# Design review: a minibinder against a Nitrospiria STAS domain

The target is a STAS domain-containing protein from Nitrospiria.

Target sequence: MVVSERSLSEHIIVETFVGRFDQHARQDFKWRIDHAITQGYRFVILNMVAVSFIDSAALGWLVLAQRRFQRIGGRLGIIAPTGFVRDILELTEISEWIPIFTSEDEALKTIESTGEPLSES

Starting binder: SMTAEEKDAILEKIYKKSHPGVSWASLLAFHKLLKENKGKSEEEVDKMLEDFLEEAAKEQVKAEAKAKAEMEAEAGN

Predicted starting complex, target first:
Amino acid sequence: MVVSERSLSEHIIVETFVGRFDQHARQDFKWRIDHAITQGYRFVILNMVAVSFIDSAALGWLVLAQRRFQRIGGRLGIIAPTGFVRDILELTEISEWIPIFTSEDEALKTIESTGEPLSES
Amino acid sequence: SMTAEEKDAILEKIYKKSHPGVSWASLLAFHKLLKENKGKSEEEVDKMLEDFLEEAAKEQVKAEAKAKAEMEAEAGN
């Protein structure tokens, strides 16, 4: 479930999730992604530090959302906590599809330093 | 590098007690699906993902209905 939303710039937004990232969160997640695209964001940072559960369906939504952002010249990245959720993301090699970070600061540095502002406007 | 069974065993060992509701087989199956579609066209990958998500949504509805019926049957006796 998304519990907060914070714009870092006109193109970067942080969406914070807490608790279970499962089938019950699907519609809220989809709406948030659709809304971010409509508002002109190109980077969505999903803060999942407080997420305690994730399943394969949720991984699918994340990959699909990342691909939607790639098509408009953007990117979606994930801030995963240590432990369970991070290890699942690494086991499934989701990082080959979606950037994974351990903190918001790391995500920002990586997005800007890997320099793929991805596509121009 | 490790086989899928070796990776599953390691994560299950680490997280089994704290996350008993996780389907490790489902996670590895999804990983395999992604690997099998890597390098395919963007349309093929998107269709694979959309089909997967559509099926997951249908299975969610079925699983909730079944679980509710089973809980009511057990509680009603």

All structures and binding changes here are computed predictions, not measurements.

## The first loop and second helix

Trial 1 applies Y15D and H19Q to the starting binder, the initial reference. Both original rings rest on target Phe84, and binder Tyr15 hydrogen-bonds to that residue's backbone and to target Asp87. The variant shows poorer predicted binding. Binder Asp15 finds no lasting partner, Gln19 grazes target Phe53, and the pose shifts, plausibly because the aromatic packing is gone.

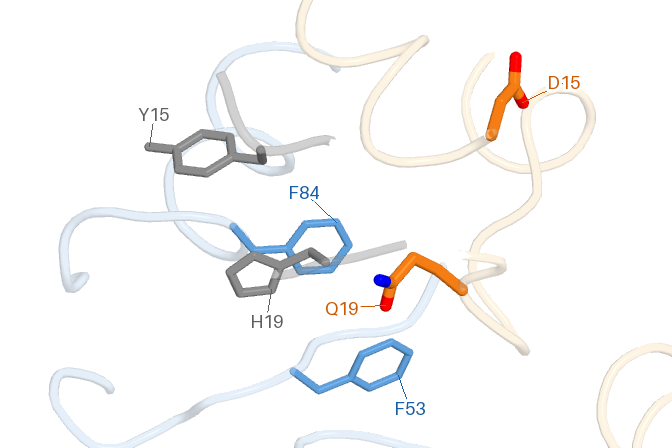
Y15D and H19Q near target Phe53 and Phe84, with the old binder overlaid on the new pose, old side chains gray, new ones orange and target residues blue. Only one of the repeated predictions is pictured each time, with dashes for its possible hydrogen bonds; the text goes by what most predictions agree on, which may be fewer bonds.

Trial 2 pairs H19A with L27F, replacing the histidine on target Phe84 and a leucine against target Ser56 and Ile88. This binder is a weaker predicted hit than the reference. The alanine meets target Phe53, and the phenylalanine lies on target Leu59 and Thr92. Either change of partners could be responsible.

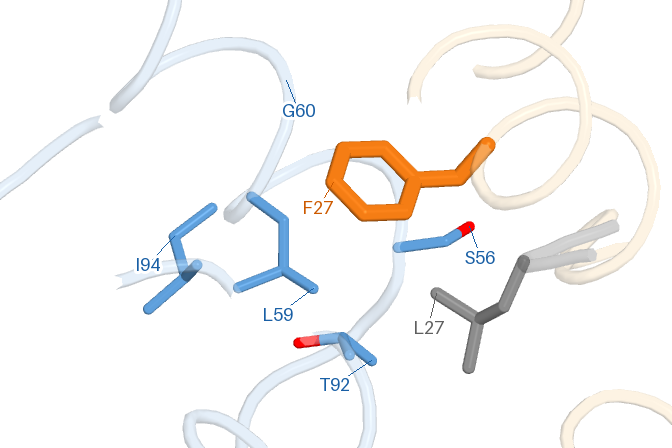
L27F near target Ser56, Leu59 and Thr92, with the old binder overlaid on the new pose.

Trial 3 combines L27Q, at the same leucine, with E50L, at a glutamate that skims target Leu64. The prediction is a probable impairment. Binder Gln27 touches target Asp55 and hydrogen-bonds to target Ser56, which may not repay the lost nonpolar contact with target Ile88.

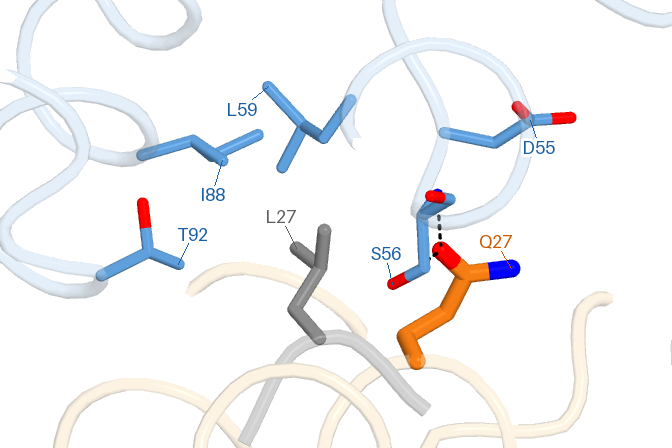
L27Q with target Asp55, Ser56 and Ile88.

Trial 4 makes H19N and L34I, where the original residues touch target Phe84 and Trp97, respectively. The variant shows poorer modelled binding. The isoleucine keeps Trp97, while the asparagine turns to target Arg20 and Phe53. Every replacement of binder His19 accompanies a decline, suggesting its ring is useful, though none is tested alone.

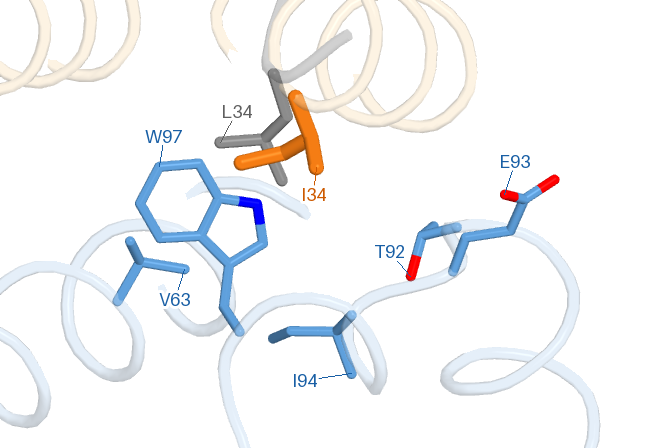
L34I with target Val63, Ile94 and Trp97.

Trial 5 brings H31R and F52V, replacing a histidine on target Thr92 and Glu93 and a phenylalanine on target Ser56. The computed result is a hit comparable to the reference. The arginine lies along target Leu91 and Thr92, perhaps substituting for the histidine's packing, while the valine has no persistent contact.

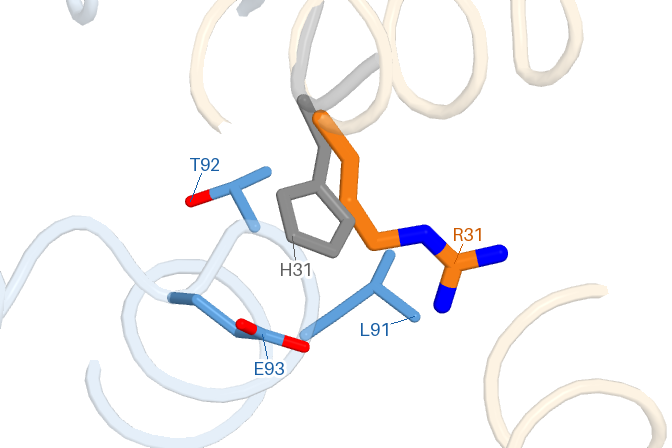
H31R with target Leu91, Thr92 and Glu93.

Trial 6 tests K35Y, at a lysine that only brushes target Glu93. The swap is predicted to be a wash. The tyrosine makes no stable contact, so its ring probably has little to add here.

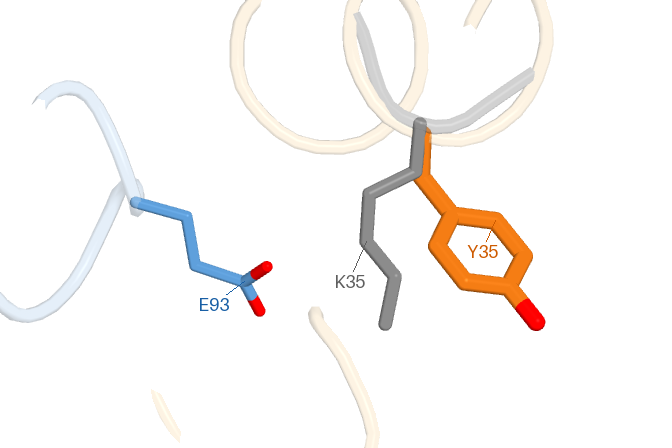
K35Y beside target Glu93.

## The helical face around target Gly60 and its flanks

Trial 7 combines K38R and L53I. The lysine forms a salt bridge with target Glu96, and the leucine covers target Ala57, Gly60, Trp61 and Leu64. The variant shows far better predicted binding and becomes the reference. Binder Arg38 has no steady partner, Ile53 keeps all the leucine's contacts except Ala57, and binder Phe30 gains target Val63, Thr92 and Ile94. Isoleucine, branched nearer the backbone, may seat the helices better, but neither swap is isolated.

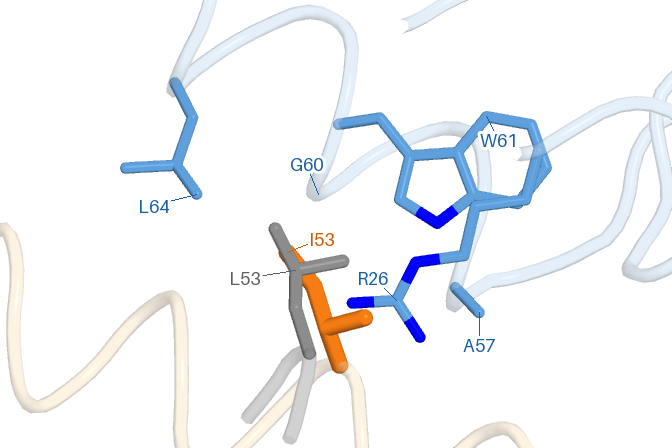
L53I with target Ala57, Gly60, Trp61 and Leu64.

Trial 8 makes A4P, S26Q and F30L. The alanine has no regular contact, the serine grazes target Ser56, and the phenylalanine spans target Leu59, Gly60, Val63, Thr92 and Ile94. This binder is a far weaker predicted hit than the reference. The leucine reaches only target Leu59, and the other new residues add no contacts. An underfilled hydrophobic patch is a likely cause, although proline may also disturb the first helix.

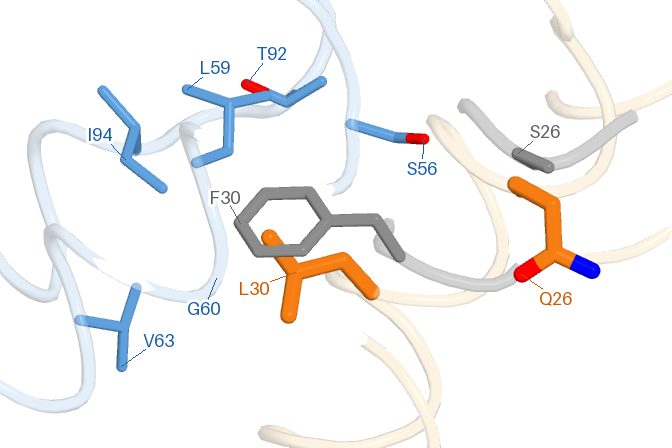
F30L and S26Q with target Ser56, Leu59, Val63, Thr92 and Ile94.

Trial 9 tests F52S alone, removing the ring against target Ser56. The prediction is a large impairment. The serine makes no lasting contact, and binder Phe30 loses target Val63 and Thr92. Valine also lacks the Ser56 contact but is tolerated in trial 5, on the earlier reference, so nonpolar support of the binder's own helices may be what matters.

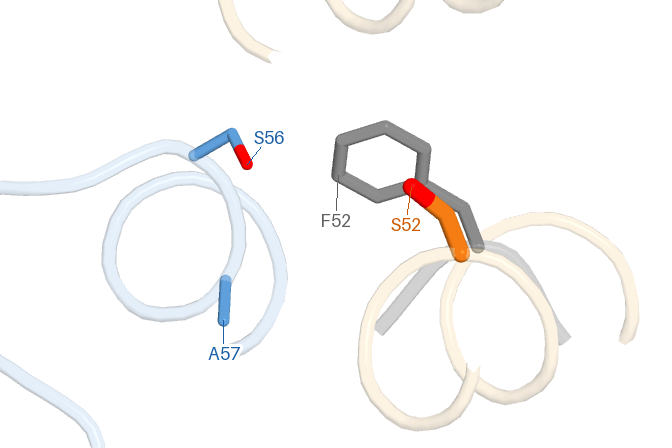
F52S with target Ser56 and Ala57.

Trial 10 combines L27V, I53F and Q60M. The leucine packs against target Ile88 and Thr92, the isoleucine against target Gly60, Trp61 and Leu64, and the glutamine against target Asp55. The variant shows much poorer computed binding. The phenylalanine and methionine keep those partners, but the valine barely reaches the target. Its shortness, or crowding by the new ring, could explain the drop.

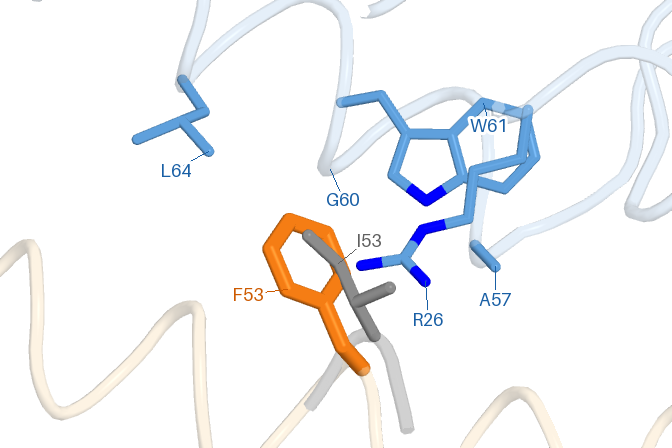
I53F with target Gly60, Trp61 and Leu64.

Trial 11 makes K7R, L11A and A56V. The lysine pairs with target Glu93, the leucine lies on target Asp87, Ile88 and Leu91, and the alanine meets target Ser56 and Ala57. The modelled hit is far weaker than the reference. Binder Arg7 and Ala11 touch only target Leu91, and the valine only target Ala57. Losing both the salt bridge and the leucine's bulk plausibly loosens the first helix.

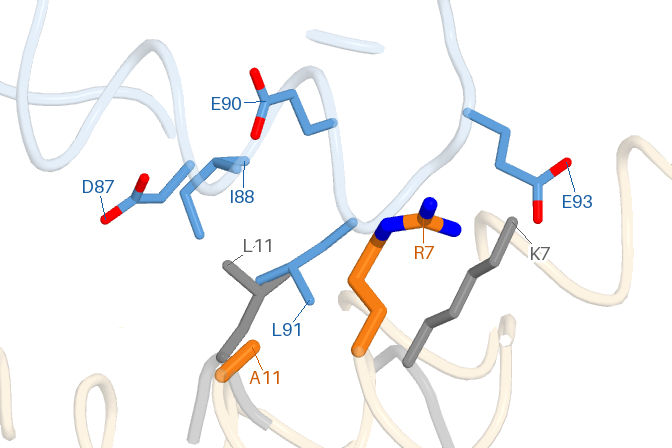
L11A and K7R with target Asp87, Ile88, Leu91 and Glu93.

Trial 12 pairs L49P with I53M, changing a leucine on target Val63 and Leu64 and the isoleucine over target Gly60, Trp61 and Leu64. A large impairment is predicted. The proline retains only Leu64, while the methionine trades Leu64 for target Ala57. Proline lacks the backbone hydrogen-bond donor a helix needs, making it the likelier, though unproven, cause.

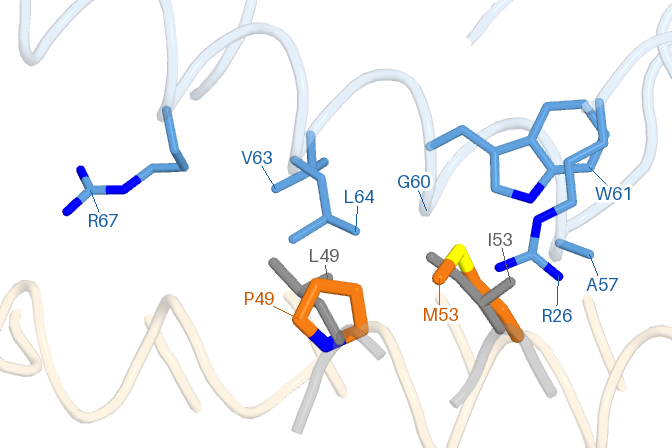
I53M and L49P with target Ala57, Gly60, Trp61, Val63 and Leu64.

Trial 13 brings L34M and E50V. The leucine sits among target Val63, Ile94 and Trp97, and the glutamate skims target Leu64. The variant shows poorer predicted binding. The methionine loses Ile94, the valine stays peripheral, and binder Tyr15 loses its hydrogen bonds to the target. Flexible methionine may fit less snugly, though the valine could contribute.

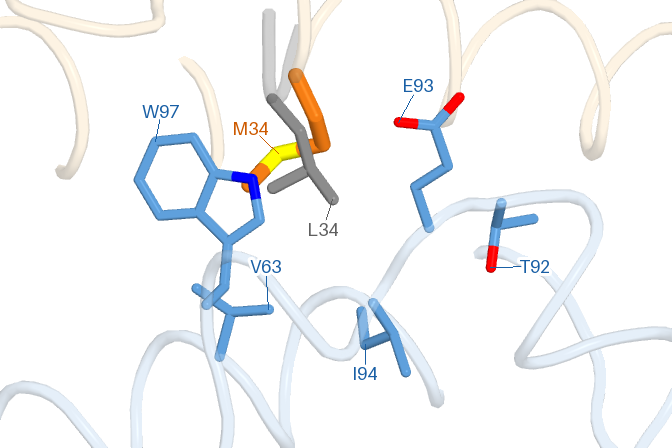
L34M with target Val63, Ile94 and Trp97.

## The rim of the interface

Trial 14 tests D8A, at an aspartate in faint contact with target Leu91 and Thr92. This binder is a stronger predicted hit and becomes the reference. The alanine settles against Leu91. Removing a charge beside a hydrophobic side chain probably helps, as may alanine's preference for helices.

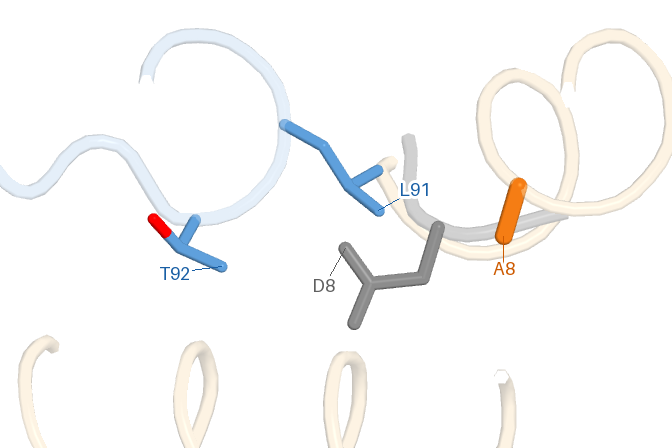
D8A with target Leu91 and Thr92.

Trial 15 makes V45K, at a valine touching target Arg67 and Trp97. The computed outcome is a probable wash. The lysine lies against Arg67 despite their like charges. New salt bridges, from binder Glu42 to target Arg67 and binder Lys35 to target Glu96, may offset the repulsion.

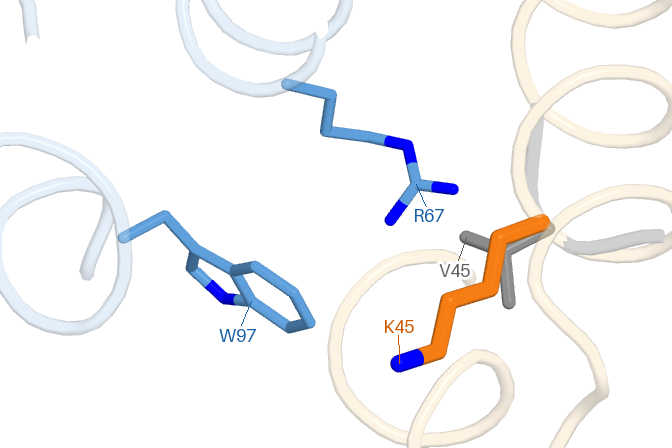
V45K with target Arg67 and Trp97.

Trial 16 tests I14K, where the isoleucine has no consistent target contact. The variant shows essentially unchanged predicted binding. The lysine forms a salt bridge with target Asp87, which may earn little because water competes for exposed charges.

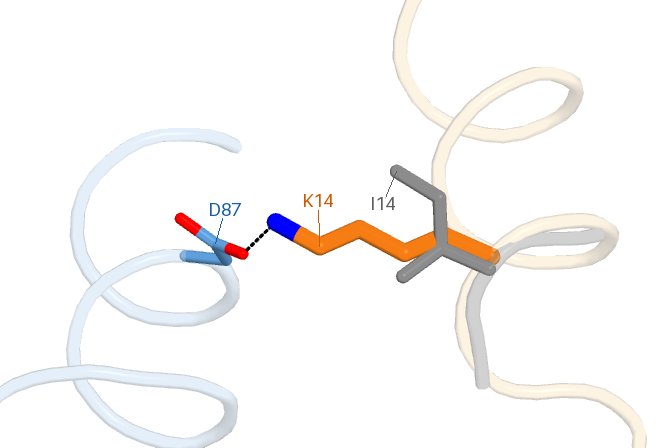
I14K beside target Asp87.

Trial 17 combines V22Y, N37L and R38K. The valine touches target Phe84, the asparagine rests on target Trp97, and the arginine grazes target Glu96 and Trp97. This binder is a stronger predicted hit and becomes the reference. The tyrosine spreads across target Phe53, Ile54, Asp55, Phe84 and Ile88 and hydrogen-bonds to the Ile54 backbone. The leucine gives Trp97 a nonpolar neighbor, and the restored lysine bridges to Glu96. The tyrosine's reach is an appealing explanation, but any of these swaps may contribute.

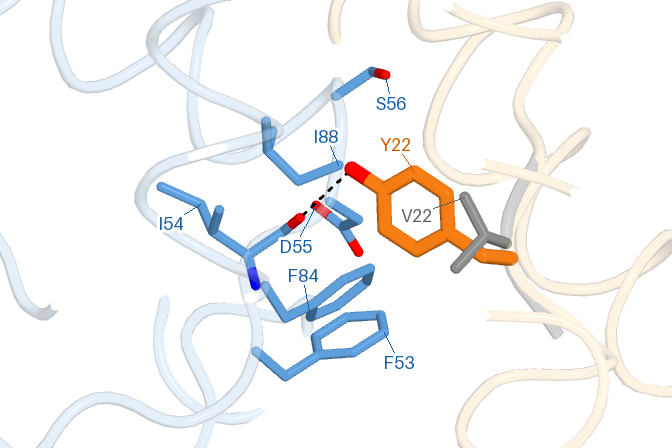
V22Y with target Phe53, Ile54, Asp55, Phe84 and Ile88.

## The whole interface

The best design overall carries D8A, V22Y, N37L and L53I. Its interface is modelled with confidence, and its predicted binding is far better than the starting binder's.

Final binder: SMTAEEKAAILEKIYKKSHPGYSWASLLAFHKLLKELKGKSEEEVDKMLEDFIEEAAKEQVKAEAKAKAEMEAEAGN

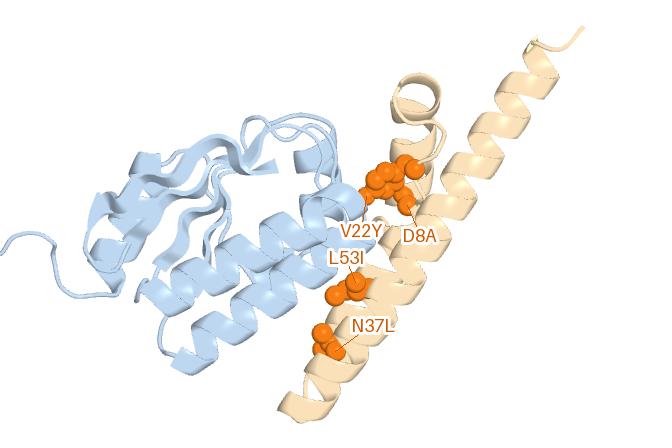
The final complex, with the target pale blue, the binder pale orange and side chains that differ from the start as orange spheres.

The predictions favor a closely fitted hydrophobic center: binder Leu27 on target Ile88 and Thr92, binder Phe30 across target Leu59, Val63 and Ile94, binder Leu34 by target Trp97, and binder Leu49 and Ile53 around target Leu64. Binder position 52 appears to need a nonpolar side chain, and position 8 does better with alanine than aspartate.

Around target Phe84, they favor rings at binder positions 15, 19 and 22, with both tyrosines hydrogen-bonding to the target backbone and binder Leu11 packed nearby. The best design also pairs binder Glu42 and Asp46 with target Arg67 and Arg71, though those acids are never varied.

The predictions disfavor shrinking the central side chains, making them polar or placing proline within a helix, and an added salt bridge at the rim brings no clear gain. Because most swaps come in groups, the preferences at binder positions 8 and 52 have the most direct support.